# Mutational analysis of a nanobody designed against a translation initiation factor

The target was a translation initiation factor from the FCB group of bacteria, possibly a single domain of it.

Target sequence: MSKRQSTGEGWSLTTEDFEEPDDEVVSRPPEDQHIRIRKEKRKKGKVVTIVGDVILAKPDMKDLARALRDALGVGGTAREEFIELQGDCQDRARAWLEKNGWRLR

Starting nanobody (each chain is numbered sequentially): QVQLQESGGGLVQAGGSLRLSCVASGRNIRTDYMVWFRQAPGKERKFVAAIRYGRTNYAESVKGRFTISRDNAKNTVHLQMNSLKPEDTAVYYCHSFGIYIGKSYWGKGTQVTVSS

Nothing was measured in the laboratory: all structures, and the effects judged from them, were computational predictions.

## 1. Ala50Gln and Arg52Lys

In the binder's CDR2, Ala50 had no steady contact, while Arg52 formed salt bridges with target Asp60 and Asp63. The modelled interface deteriorated sharply, and no reliable pose emerged. Lysine kept the charge but may have spanned the aspartates less well than arginine's broad guanidinium group; the larger glutamine could also have interfered.

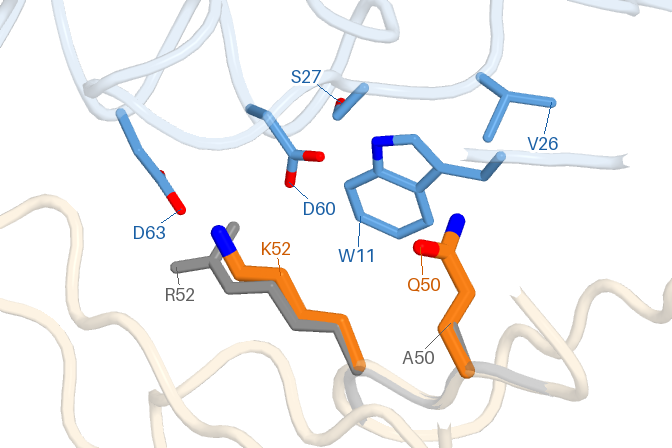
Arg52Lys and Ala50Gln laid onto the parent pose near target Asp60 and Asp63, with old side chains gray, new ones orange and target residues blue. Each close-up shows one of several predicted models, with close polar atoms joined by dashes; the text goes by what most predictions agree on, which may be fewer bonds.

## 2. Gly98Ala and Ile99Ser

In CDR3, Gly98 grazed target Pro30 and Trp102, and Ile99 packed against target Asp60, Asp63, Leu64 and Trp102. The variant was predicted to bind far worse and could not be placed with confidence. Serine probably supplied too little nonpolar surface, although alanine may also have restricted the loop.

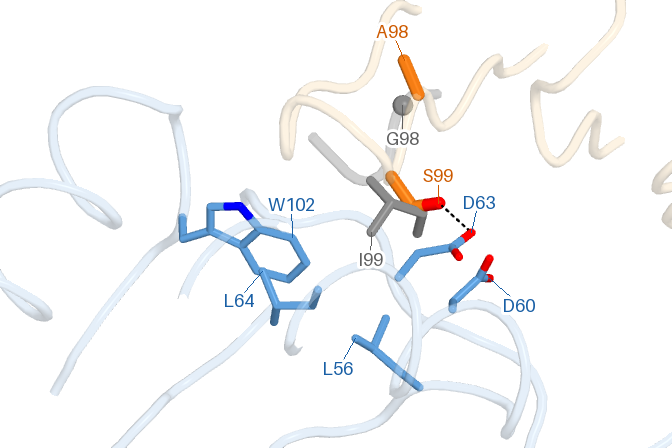
Ile99Ser and Gly98Ala beside target Asp60, Leu64 and Trp102.

## 3. Arg55Asn and Gly102Trp

Arg55 in CDR2 rested on target Pro59 and paired with Asp60, while binder Gly102 in CDR3 made a backbone-to-backbone hydrogen bond with target Asn100. These mutations were predicted to destabilize the complex severely, leaving its geometry uncertain. Asparagine could not form the salt bridge, and tryptophan was perhaps too bulky where the backbones met.

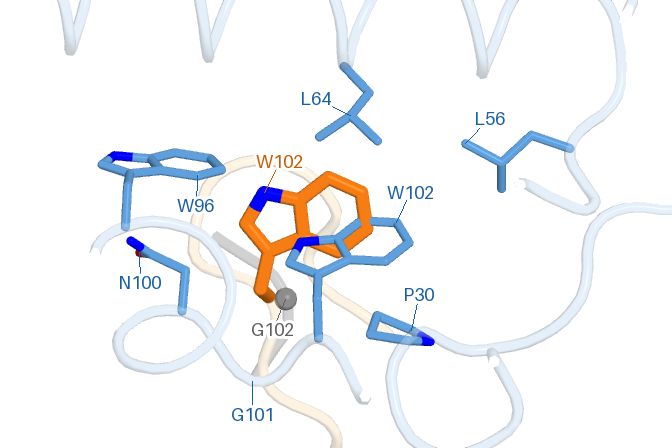
Gly102Trp laid onto the parent pose near target Pro30, Asn100 and Trp102.

## 4. Arg52Lys and Tyr100Phe

Lysine again replaced the arginine bridging target Asp60 and Asp63. Binder Tyr100, in CDR3, had hydrogen-bonded to target Asp63 and Arg66 and packed on Asp63. The pair was computed to be unfavorable.

In a shifted pose, Lys52 reached only Asp60, and Phe100 lay against target Asp63, Leu64 and Ala67 without the hydrogen bonds. Binder Tyr33 gained a hydrogen bond to target Ser27, but Arg55 lost target Pro59 and Asp60, and Phe97 lost target Pro30. The depleted salt bridges were a plausible cause.

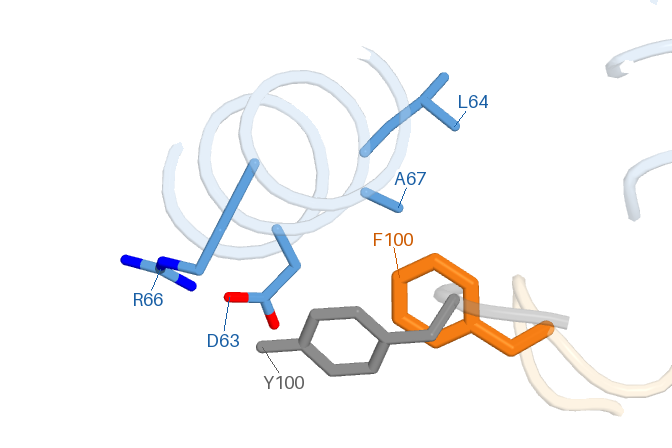
Tyr100Phe beside target Asp63, Leu64, Arg66 and Ala67.

## 5. His95Lys and Gly102Thr

Both mutations fell in CDR3, where His95 brushed target Glu31 and Gly102 bonded to the backbone of target Asn100. Predicted binding was far weaker, with no dependable pose. A lysine near Glu31 might have seemed complementary, but any benefit was outweighed, perhaps because branched threonine crowded the backbone contact.

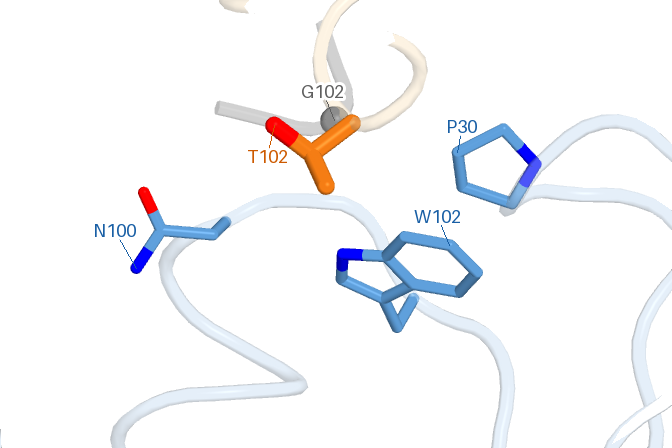
Gly102Thr laid onto the parent pose near target Pro30, Asn100 and Trp102.

## 6. Tyr33Asn and Arg52Lys

Tyr33 in CDR1 packed on target Ser27 and Asp60 and hydrogen-bonded to the latter, while Arg52 paired with Asp60 and Asp63. The variant was predicted to bind worse, and its placement was unresolved. Every variant containing Lys52 had now fallen behind, which cast suspicion on the lysine, though it was never tested alone.

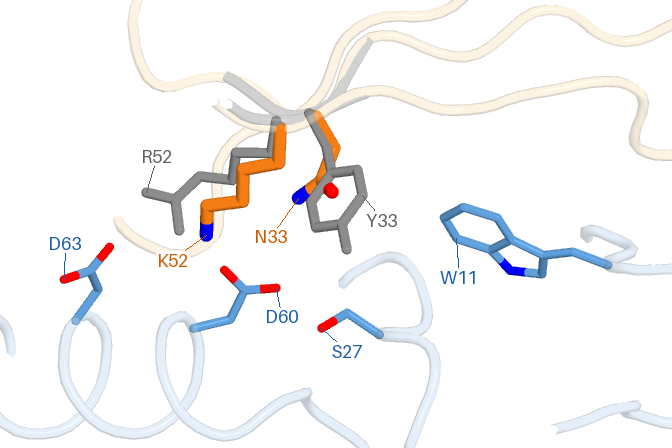
Tyr33Asn and Arg52Lys laid onto the parent pose near target Ser27, Asp60 and Asp63.

## 7. Tyr100Ile and Ile101Val

This round replaced binder Tyr100, with its hydrogen bonds to target Asp63 and Arg66, and shortened Ile101, which lightly touched target Asn100. The modelled interface improved, and the variant became the parent.

The pose shifted, and Ile100 packed against Asp63, Ala67 and Trp96 on the target's helices, while Val101 remained peripheral. Binder Tyr33 gained a hydrogen bond to target Ser27, and Ile99 lost target Asp63. Compact nonpolar packing probably suited this site better than tyrosine's polar contacts, although valine may have contributed.

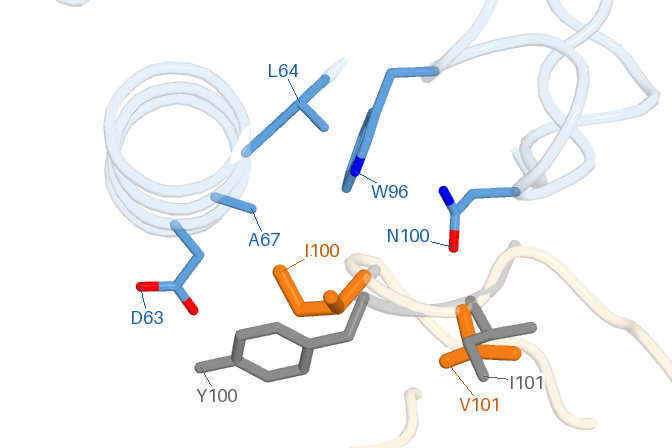
Tyr100Ile and Ile101Val near target Ala67, Trp96 and Asn100, with the old binder laid onto the new pose.

## 8. Asn57Asp and Ile100Tyr

Asn57 in CDR2 lay against target Val26, and binder Ile100 against target Asp63, Ala67 and Trp96. The mutations were computed to be highly unfavorable and yielded no credible pose. Restoring tyrosine presumably undid the new packing, while aspartate brought a charge next to a hydrophobic valine.

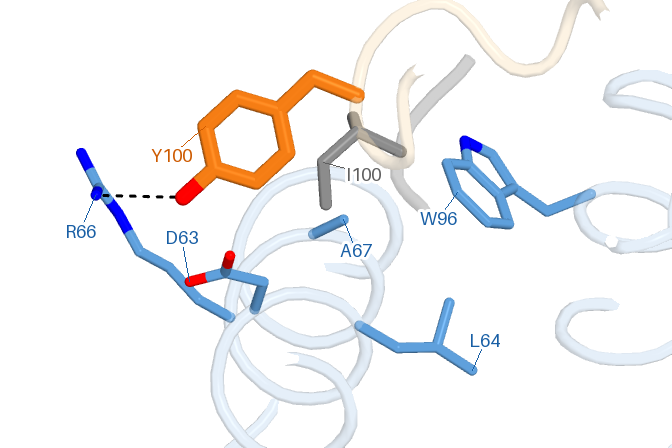
Ile100Tyr beside target Asp63, Arg66, Ala67 and Trp96.

## 9. Arg52Ser and Tyr53Phe

Within CDR2, Arg52 held target Asp60 and Asp63, whereas Tyr53 only skimmed Asp63. The resulting nanobody was predicted to bind much more weakly, with no settled orientation. Short, neutral serine could not replace the salt bridges, a likelier cause than removing a marginal tyrosine hydroxyl.

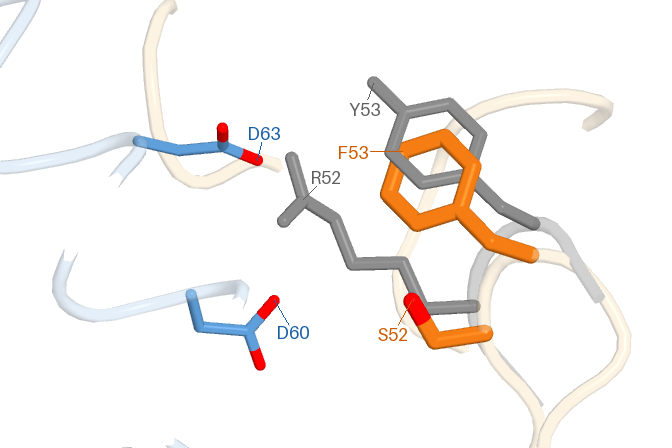
Arg52Ser and Tyr53Phe beside target Asp60 and Asp63.

## 10. Ile51Glu and Ser104Asn

Ile51 in CDR2 had no persistent target contact, and Ser104 in CDR3 hydrogen-bonded to target Glu31. Together the mutations were predicted to destabilize the complex greatly.

Asn104 kept that bond and Glu51 stayed clear of the target, though the pose moved and binder Tyr33 lost its bond to target Ser27. These contacts hardly explained so large an effect. Position 51 usually faces a nanobody's core, where glutamate may have been disruptive.

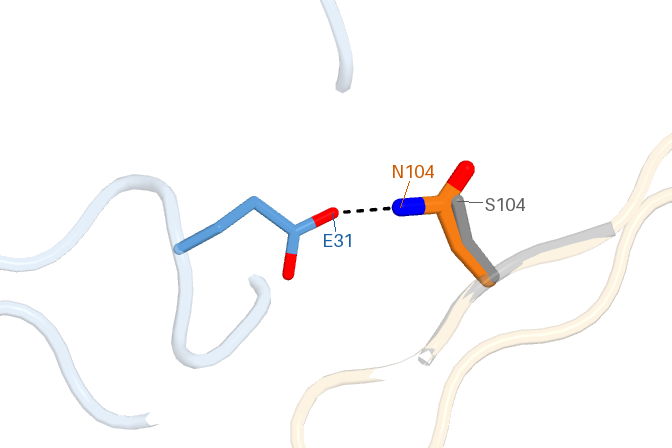
Ser104Asn beside target Glu31, with the old binder laid onto the new pose.

## 11. Tyr33Ile and Gly102Ala

Binder Tyr33 both packed on and hydrogen-bonded to target Ser27 and Asp60, while Gly102 made its backbone bond to target Asn100. This variant was predicted to bind more tightly and was adopted as the parent.

In the adjusted pose, Ile33 scarcely reached Ser27 or Asp60, and Arg52 gained packing on Asp60. Ala102 retained the backbone bond and added packing against target Pro30, Gly101 and Trp102. Its methyl group plausibly filled a space too small for threonine or tryptophan, though the two mutations were not separated.

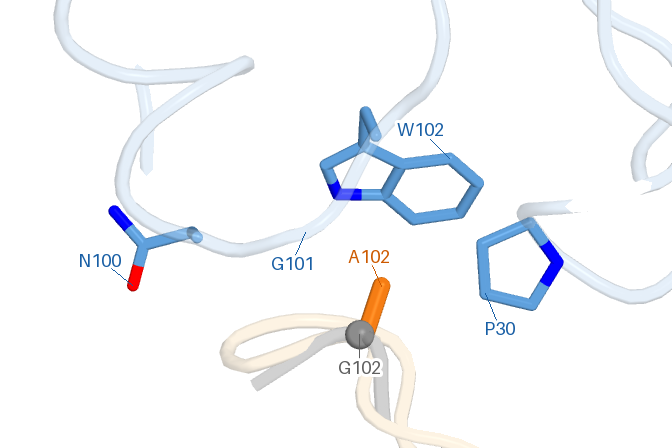
Gly102Ala beside target Pro30, Asn100, Gly101 and Trp102.

## 12. His95Met and Ile99Val

In the parent's CDR3, His95 packed on target Pro29, while Ile99 touched target Asp60 and Leu64 and made a backbone hydrogen bond to target Trp102. The pair was computed to be favorable and was carried forward.

Met95 still lay on Pro29, and Val99 retained only Asp60; a backbone bond to Trp102 was subsequently seen from binder Ile100. The contacts did not explain the gain, although flexible, nonpolar methionine may have fitted the proline ring better.

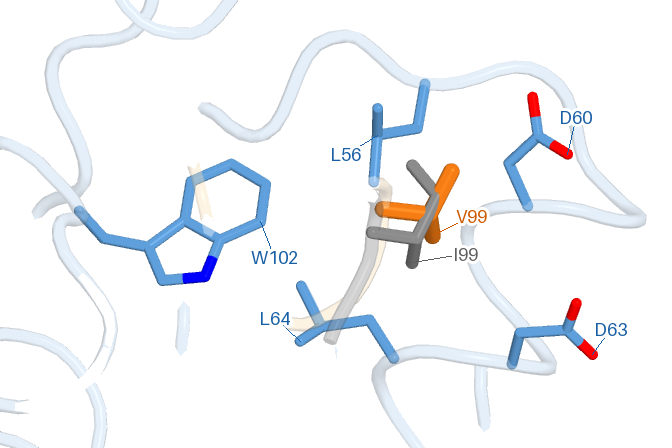
Ile99Val beside target Asp60, Leu64 and Trp102.

## 13. Arg55Tyr and Val99Arg

Binder Arg55 packed on target Pro59 and formed a salt bridge with Asp60, which Val99 also touched. The modelled interface deteriorated drastically, and no pose could be trusted. Moving the positive charge to position 99 did not compensate for its loss at 55, possibly because arginine was too long for the valine's site.

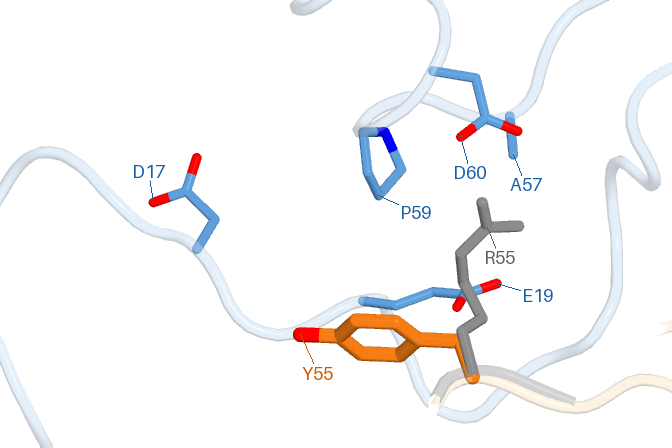
Arg55Tyr laid onto the parent pose near target Pro59 and Asp60.

## 14. Val101Thr and Ser104Lys

Binder Val101 now packed on target Asn100, and Ser104 lay against target Pro30 while hydrogen-bonding to Glu31. Much worse binding was predicted, without a well-defined complex. Threonine made a nonpolar contact more polar, and lysine, despite complementing Glu31 in charge, may not have fitted beside Pro30.

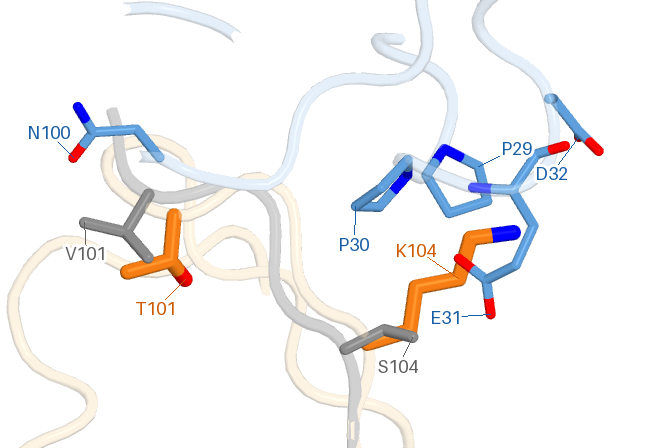
Ser104Lys and Val101Thr laid onto the parent pose near target Pro30, Glu31 and Asn100.

## 15. Val101Thr and Ala102Gly

Threonine again replaced the binder valine resting on target Asn100, and glycine replaced the alanine packed against target Pro30, Gly101 and Trp102. The change was computed to be strongly unfavorable, and the binder's position became uncertain. Glycine removed the packing methyl and probably loosened the loop, but Thr101, shared with the previous round, was also suspect.

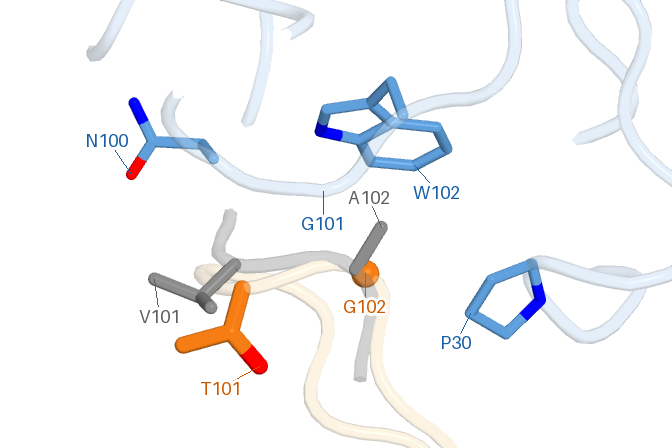
Ala102Gly and Val101Thr laid onto the parent pose near target Pro30, Asn100 and Trp102.

## 16. Phe97Val and Val99Trp

Phe97 in CDR3 covered target Arg28, Pro29 and Pro30, while Val99 touched target Asp60. The complex was predicted to be greatly destabilized, and no convincing arrangement was found. Valine probably could not cover the prolines as an aromatic ring did, and tryptophan may have overfilled position 99.

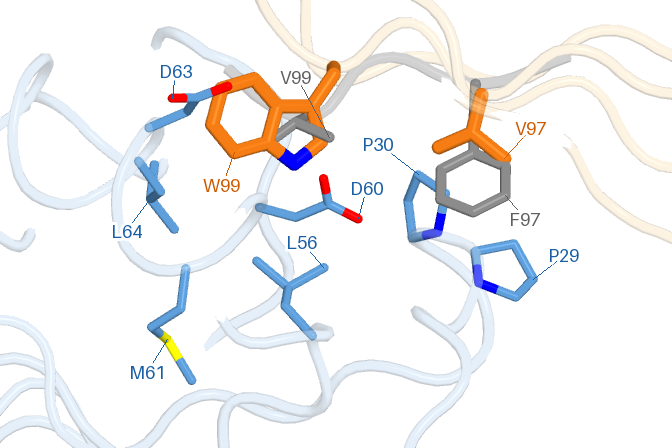
Val99Trp and Phe97Val laid onto the parent pose near target Pro29, Pro30, Asp60 and Leu64.

## 17. Val99Pro and Ile100Thr

Binder Val99 contacted target Asp60, and Ile100 packed on target Asp63, Ala67 and Trp96, with a backbone hydrogen bond to target Trp102. The variant was predicted to bind far more weakly and lacked a reliable pose. Proline may have distorted CDR3, while threonine kept isoleucine's branching but offered less hydrophobic surface.

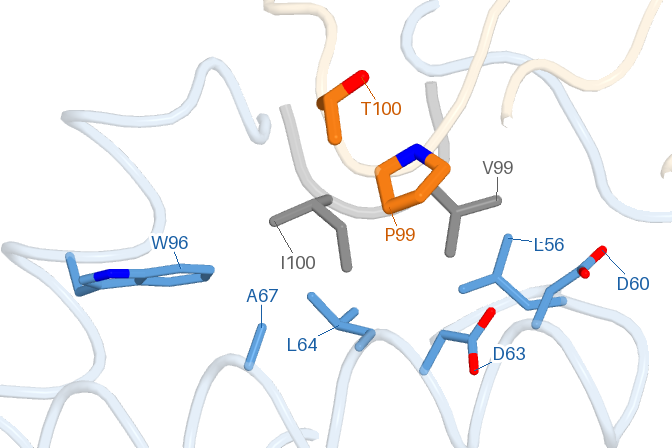
Ile100Thr and Val99Pro laid onto the parent pose near target Asp60, Ala67 and Trp96.

## 18. Ile100Leu and Ser104Glu

Leucine replaced the binder isoleucine lying on target Asp63, Ala67 and Trp96, and glutamate replaced the serine bonded to target Glu31. The modelled interface deteriorated severely, leaving the docking unresolved. Repulsion between Glu104 and Glu31 was a plausible cause, so leucine's own suitability remained unknown.

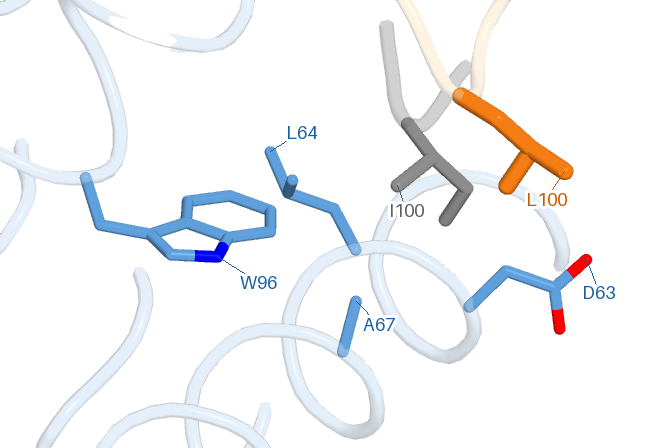
Ile100Leu laid onto the parent pose near target Asp63, Ala67 and Trp96.

## What the predictions favored

The best design came from round 12 and carried Tyr33Ile, His95Met, Ile99Val, Tyr100Ile, Ile101Val and Gly102Ala. It was predicted to bind far better than the starting nanobody, with a confidently modelled interface.

Final sequence: QVQLQESGGGLVQAGGSLRLSCVASGRNIRTDIMVWFRQAPGKERKFVAAIRYGRTNYAESVKGRFTISRDNAKNTVHLQMNSLKPEDTAVYYCMSFGVIVAKSYWGKGTQVTVSS

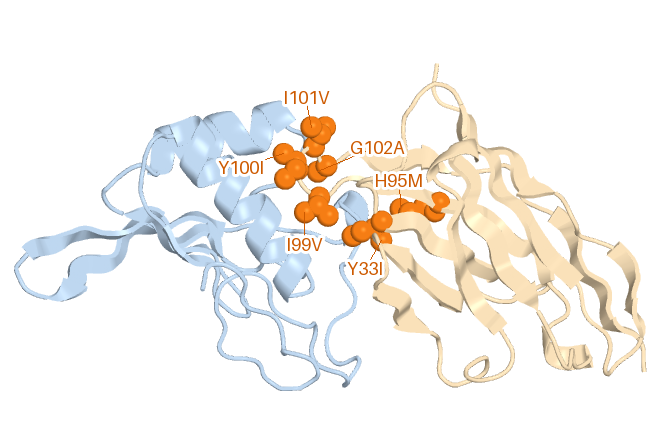
The final complex, with the target pale blue, the binder pale orange and side chains differing from the start as orange spheres.

Because mutations came in pairs, preferences at individual positions remained inferences. In CDR2, the predictions favored arginines facing the target's acidic helix: Arg52 for Asp60 and Asp63, and Arg55 for Asp60 and the adjacent Pro59. Binder Phe47 and Asn57 flanked target Val26.

In CDR3, they favored closely fitting nonpolar side chains. Binder Met95 and aromatic Phe97 covered the target's stretch from Arg28 to Pro30, Val99 met target Asp60, Ile100 lay on target Ala67 and Trp96, and Val101 touched target Asn100. Binder position 102 suited alanine, which added packing while keeping the backbone bond to target Asn100, and position 104 suited a small hydrogen-bonding serine beside target Glu31.

The modelled results argued against replacing either arginine, even with lysine at 52, and against serine, proline or large residues at 99, aromatics or threonine at 100, threonine at 101, anything larger than alanine at 102, and new charges at 51, 57, 95 or 104.